A two-helix minibinder for an ArsR family regulator

An arginine stood out at this site, a long, charged side chain beside a largely hydrophobic patch of helical surface. It belonged to the target, an ArsR family transcriptional regulator from Alphaproteobacteria, and the binder was a 70-residue miniprotein that laid two helices across the patch. All the structures and outcomes here came from a structural model, so they are likely but unverified predictions.

Target sequence: MAAMFDLANFDITRFEASAGEAAKLLRALGNERRLMILCQLTEGERSVGELAPTVGLSQSALSQHLAVLREEAIVTTRREGQTIWYRITDPAAMKVVATLAEIFCPPDMKKADATDYSETQGRR

Starting binder: PPRPLTEEELGRILARNLKSMIEIVEAARAVEATGTEEERRRGRRKYRREFERKMREFFDVVEEWERAHQ

Predicted complex (target, then binder):
């Protein structure tokens, strides 16, 4: 049974807003960099300093992606001194990302020898 | 000229694609749980390939939609 975002039972008129909210969530997840960020956050809160090197983004690019996730209420922040901590706050996003991460972001994919990925010419 | 998808149409397409990806994850789990070592190894290659194809489609649909809706 596929319980997550199964639209088969939607009544168009009755669930128009629900379809729109699903689209917003899925569009926000529909960027490889944002999904990698969210993979890191399924394990708990992460700071900008931890995220940037882990996902291979400049701080500027990371901030742009985090802004999208924050605007859609997928992540939220707390400040602790000069550190801003991010966490996933949307339960639907958490469930989707955690499920996809089983294949999309295996833990060892981030090692220095992500050789398998680059050797496969991977984006095909 | 073809018109851009509405946000509702985008949502339906993305949801269907996501459902397919989740089904692939579930199939992979089942093989890992019950398969022989050969079946598990074969399953990992098969389901990764299928998953990657669906994931690229998911990203491509979003990118195209965003390009069309500036």

That arginine was R27. In the starting complex it formed a salt bridge with the binder's E7 and lay against the binder's L10, V62 and W65. The binder's first helix ran from there past target L26, V96 and L100 to E102, while its second covered target G30, L35, I103 and F104. Each candidate carried one swap in the binder and was compared with the current lead, initially the starting design.

1. The first candidate carried F51I, in the second helix, where the phenylalanine had rested on target L100, I103 and F104. It ranked lower than the starting design. Isoleucine kept only I103, and although binder M21 reached target L100 and binder R56 paired with target E32, binder V25 lost target E102. The smaller, branched side chain probably could not span this hydrophobic cluster as the ring had.

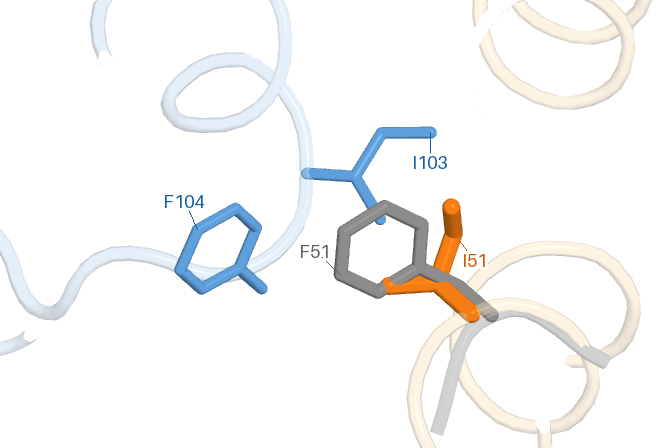
F51I near target I103 and F104, with the old binder laid onto the new pose, the old side chain in gray, the new one in orange and target residues in blue. These views use one predicted model apiece and draw its polar contacts as dashes; the discussion ignores those that don't recur across predictions.

2. A15V changed a first-helix alanine that only grazed target L26. The modelled interaction got stronger, and this candidate became the current lead. Valine itself made just light contact with target A22 and L26, but binder L18 now settled on target L26 and binder M21 on target L100. A little more hydrophobic bulk may have helped seat the whole helix.

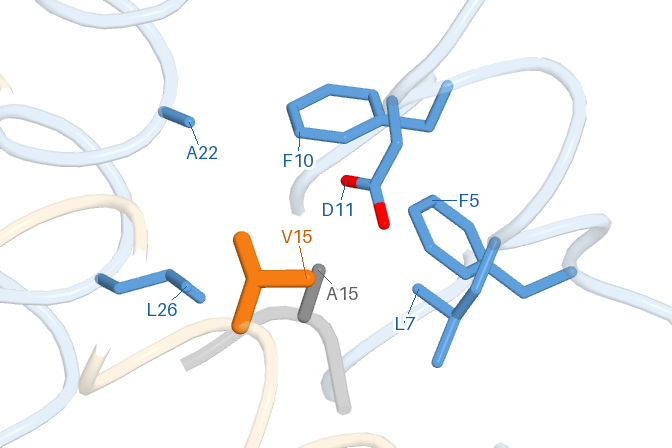
A15V among target residues including F10, A22 and L26.

3. In the second helix, V62 lay against target R27 and G30, and V62W put a tryptophan there. This candidate ranked far lower, and the model could not place the binder with confidence. Glycine has no side chain, so a partner can come very close to the backbone at G30. Valine suited that narrow gap, whereas an indole probably could not fit.

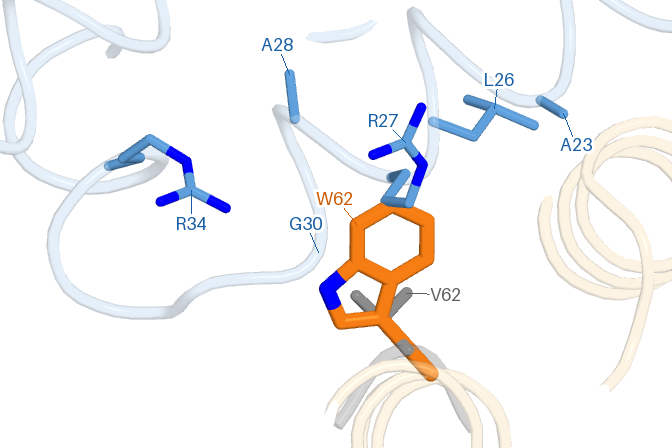
V62W laid onto the earlier design's pose, near target L26, R27 and G30.

4. R29E reversed the charge of the first-helix arginine that formed a salt bridge with target E102. The modelled interaction became much weaker, with no reliable bound arrangement left to inspect. The likely reason was electrostatic: the swap removed an attraction and set two carboxylates near each other.

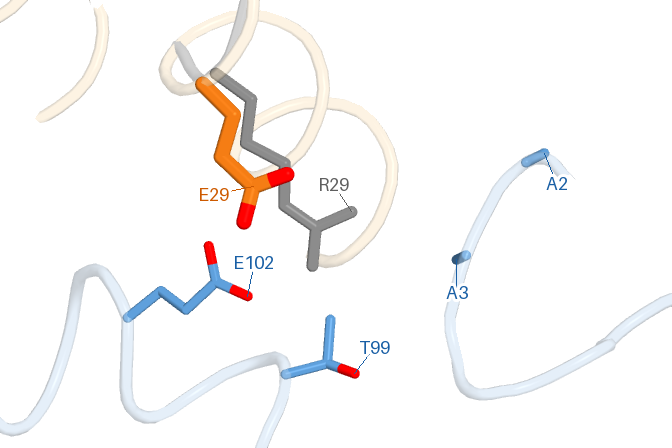
R29E laid onto the earlier design's pose, near target T99 and E102.

5. One turn back along that helix, V25 touched target T99, E102 and I103, and V25I lengthened it by a carbon. The ranking fell sharply. Isoleucine held only T99, and at the far end of the helix binder E7 lost its packing on target A23. The fit here seems to have been snug enough that a small addition displaced the helix.

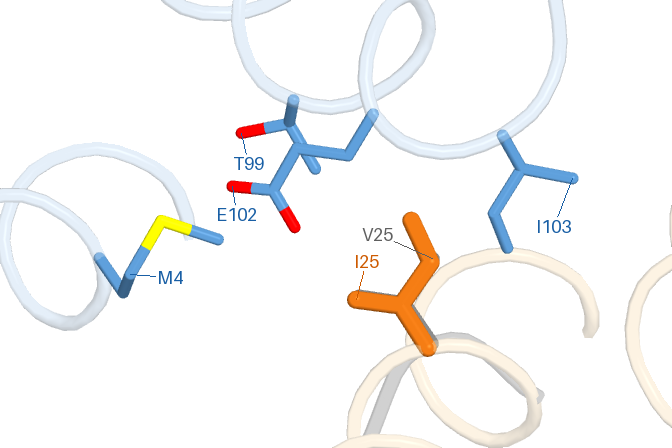
V25I near target T99, E102 and I103, with the old binder laid onto the new pose.

6. L14V shortened the first-helix leucine that rested on target L26. The candidate ranked far below the current lead, and its position on the target was uncertain. Valine has less reach and, being branched close to the backbone, is less comfortable in a helix. Either property could have spoiled the fit against L26.

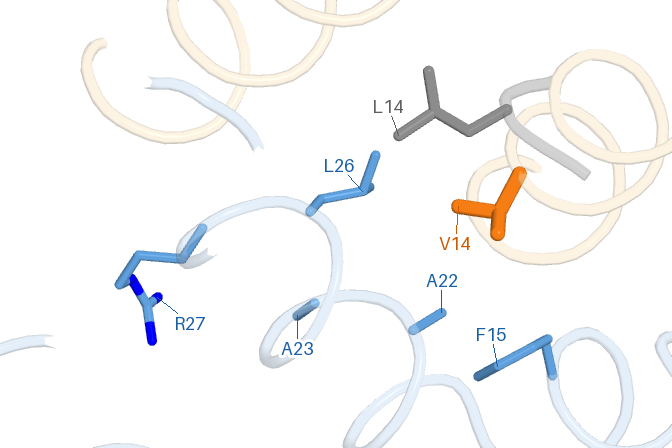
L14V near target A22, A23, L26 and R27.

7. S20K replaced a first-helix serine that had no persistent contact with the target. The modelled interaction weakened greatly. Lysine found no lasting partner either, while binder L18 lost target V96 and binder M21 lost target L100. The effect appeared to be indirect, and the contacts did not show how a lysine here caused it.

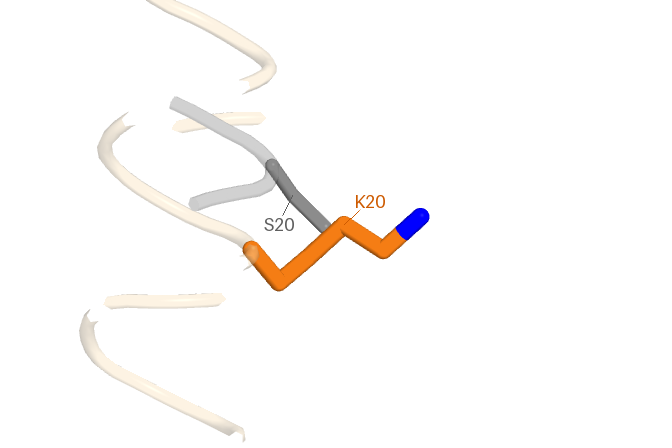
S20K, with no target residue close enough to be drawn.

8. Near the start of the first helix, L10 brushed target R27 in the current lead, and L10A trimmed it to a methyl group. This candidate ranked much lower, without a trustworthy docked structure. So light a contact hardly explained so large a loss. The leucine may also have helped hold the binder's helices together beside R27.

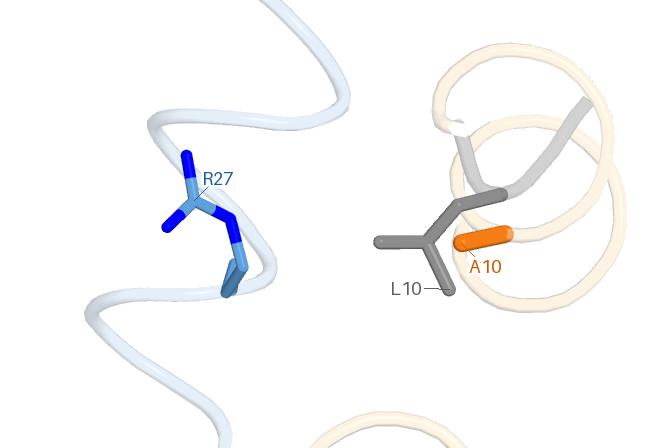
L10A laid onto the earlier design's pose, beside target R27.

9. L14F returned to the leucine lying on target L26, this time with an aromatic ring. A far weaker modelled interaction resulted, and the binder had no well-defined placement. With both a smaller and a larger hydrophobic residue faring badly, the position seemed to need leucine's particular length and shape.

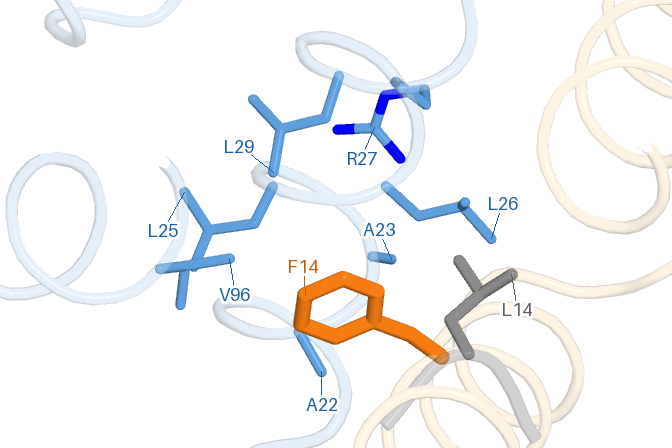
L14F near target A22, A23, L26 and V96.

10. E8V exchanged a first-helix glutamate that lay on target A19 for valine. The ranking stayed about the same, so the swap was not kept. Valine only skimmed target A19 and G20. These small residues at the rim probably offered little surface to bury, and they had no charge for the glutamate to pair with.

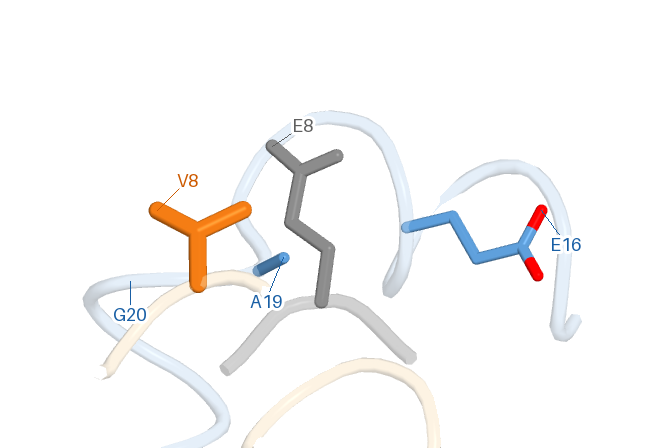
E8V near target E16, A19 and G20.

11. F58W enlarged the second-helix ring that sat on target L26 and G30. The candidate ranked higher and became the current lead, now carrying A15V and F58W. Tryptophan kept both contacts, extended to target L29, L35 and L100, and made a hydrogen bond to the backbone of L26. Elsewhere, binder L10 gained target A23 and binder V62 lost target G30. The indole probably filled this hydrophobic hollow more completely, while its NH supplied a donor that phenylalanine lacks.

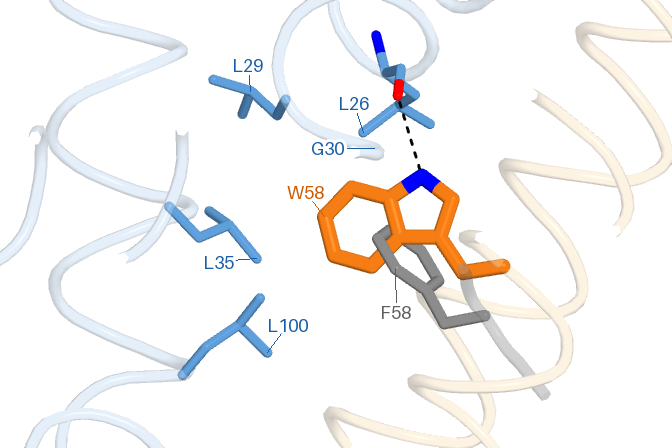
F58W among target L26, L29, G30, L35 and L100.

12. By this point binder V15, in the first helix, lay against target I12 and F15, and V15M gave it a longer, flexible side chain. The modelled interaction was essentially unchanged, and valine stayed. Methionine kept I12 and traded F15 for target A22, while binder K19 lost its salt bridge with target E16. The position apparently accepted more than one hydrophobic shape larger than alanine.

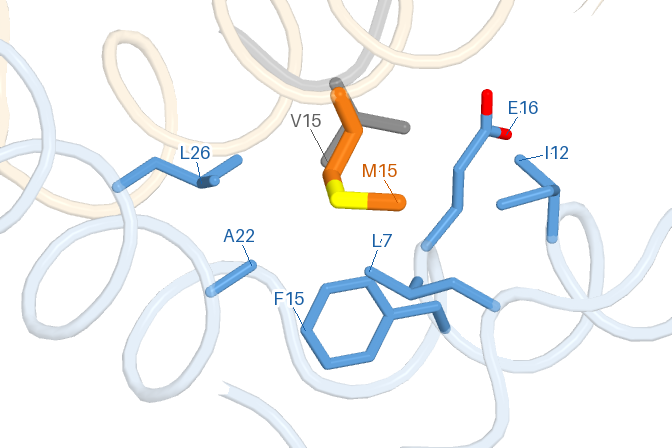
V15M near target I12, F15, E16 and A22.

13. E26N removed the charge from a first-helix glutamate with no regular partner on the target. It ranked about level with the current lead and was not adopted. Asparagine made no stable contact either, as might be expected when one polar residue replaces another outside the interface.

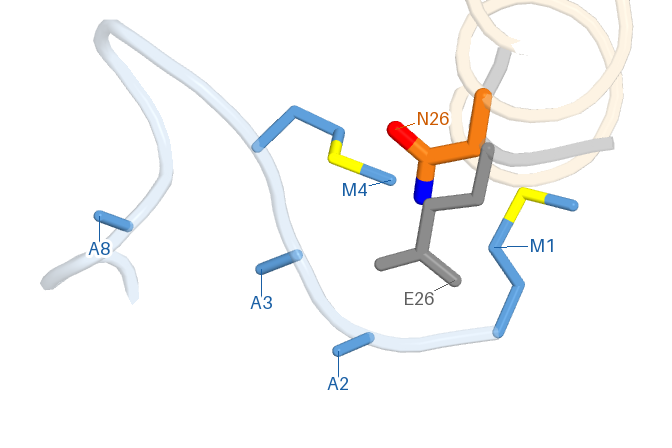
E26N near target M1, A2, A3 and M4.

14. In the second helix, M55 touched target L35 and F104, and M55L substituted leucine. The ranking hardly moved, and methionine remained. Leucine kept F104 but not L35, and binder M21 came away from target L100. Hydrophobic cover of F104 may have been enough here, particularly with binder W58 also touching L35.

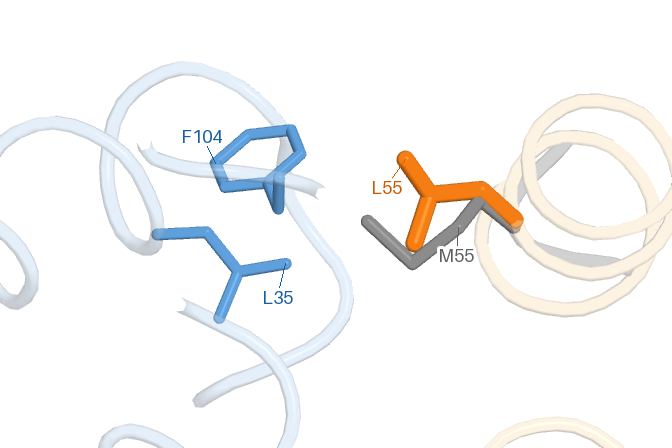
M55L beside target L35 and F104.

15. E8K reversed the charge of the rim glutamate, which now only lightly touched target A19. The modelled interaction was about as strong as before, and the current lead stood. Lysine made the same glancing contact, suggesting that the sign of the charge mattered little beside an alanine.

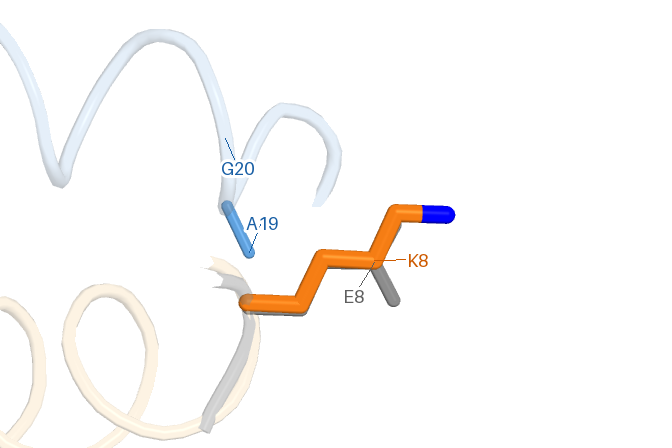
E8K near target A19 and G20.

16. E8M offered a long, uncharged side chain in place of that same glutamate at the edge of target A19. This candidate ranked much like the current lead and was set aside. Methionine did lie more fully against A19, but covering one exposed methyl group was probably worth little.

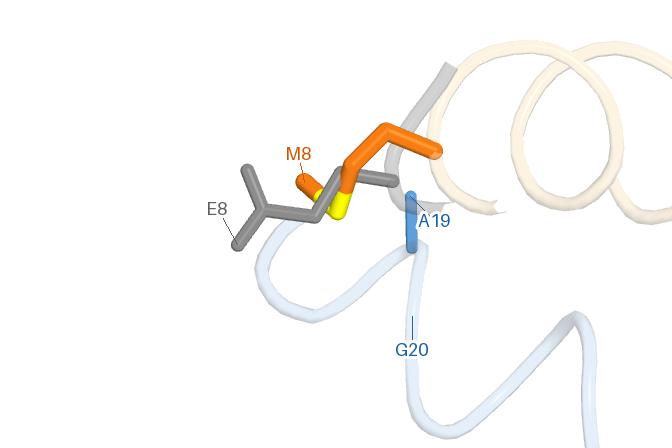
E8M near target A19 and G20.

17. Binder K19, in the first helix, lay along target I12 and formed a salt bridge with target E16, and K19R swapped it for arginine. There was no appreciable change in rank, so lysine was retained. Arginine preserved both interactions, presumably because it too has a nonpolar stem ending in a positive charge.

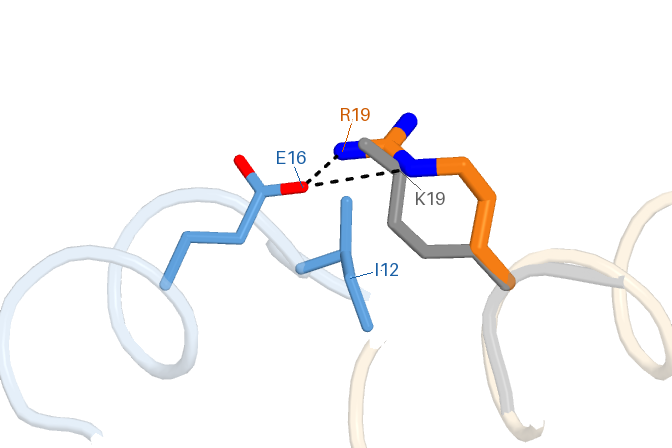
K19R beside target I12 and E16.

18. K19L took away the charge of that lysine, the partner of target I12 and E16. The modelled interaction held roughly steady, and the swap was not carried forward. Leucine lost both contacts and only brushed target L7, while binder V15 also lost I12. This salt bridge seemed dispensable, perhaps because water competes well for charges at the edge of an interface.

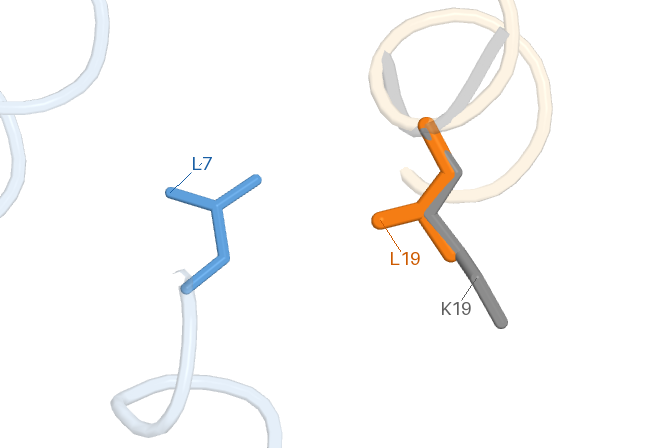
K19L near target L7, with the old binder laid onto the new pose.

The best design overall was candidate 11, which combined A15V and F58W. It ranked higher than the starting binder, and its interface was predicted with confidence.

Final binder: PPRPLTEEELGRILVRNLKSMIEIVEAARAVEATGTEEERRRGRRKYRREFERKMREWFDVVEEWERAHQ

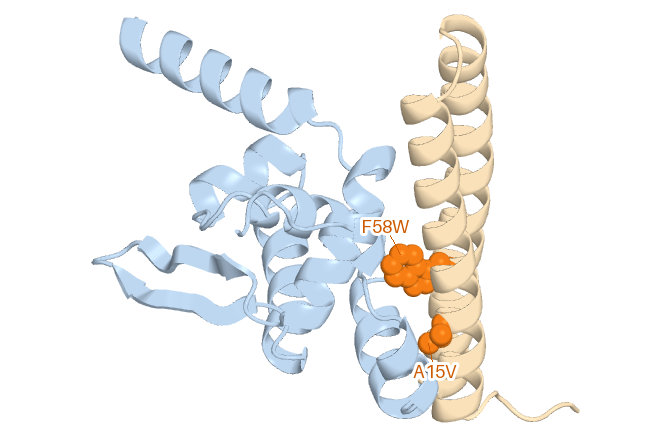
The whole final complex, with the target in pale blue, the binder in pale orange and the side chains that differ from the start as orange spheres.

For this target, the predictions favored close hydrophobic packing, with side chains sized to each spot. They favored tryptophan at binder position 58, filling the hollow among target L26, L29, G30, L35 and L100 and hydrogen bonding to the backbone. They also preferred phenylalanine at 51 over target L100, I103 and F104, leucine at 14 on target L26, and valine or methionine at 15 near target I12. Around target R27 they supported leucine at binder position 10 and a compact valine at 62, and near target E102 and I103, valine at 25 and arginine at 29. Binder E7, L18, F59 and W65 also lined the interface but were never varied. Positions 8, 19, 26 and 55 tolerated the swaps tried without benefiting from them.

The predictions argued against extra bulk at binder positions 25 and 62, either valine or phenylalanine at 14, the smaller side chains tried at 10 and 51, a negative charge facing target E102, and lysine at 20, even though that position made no steady contact with the target.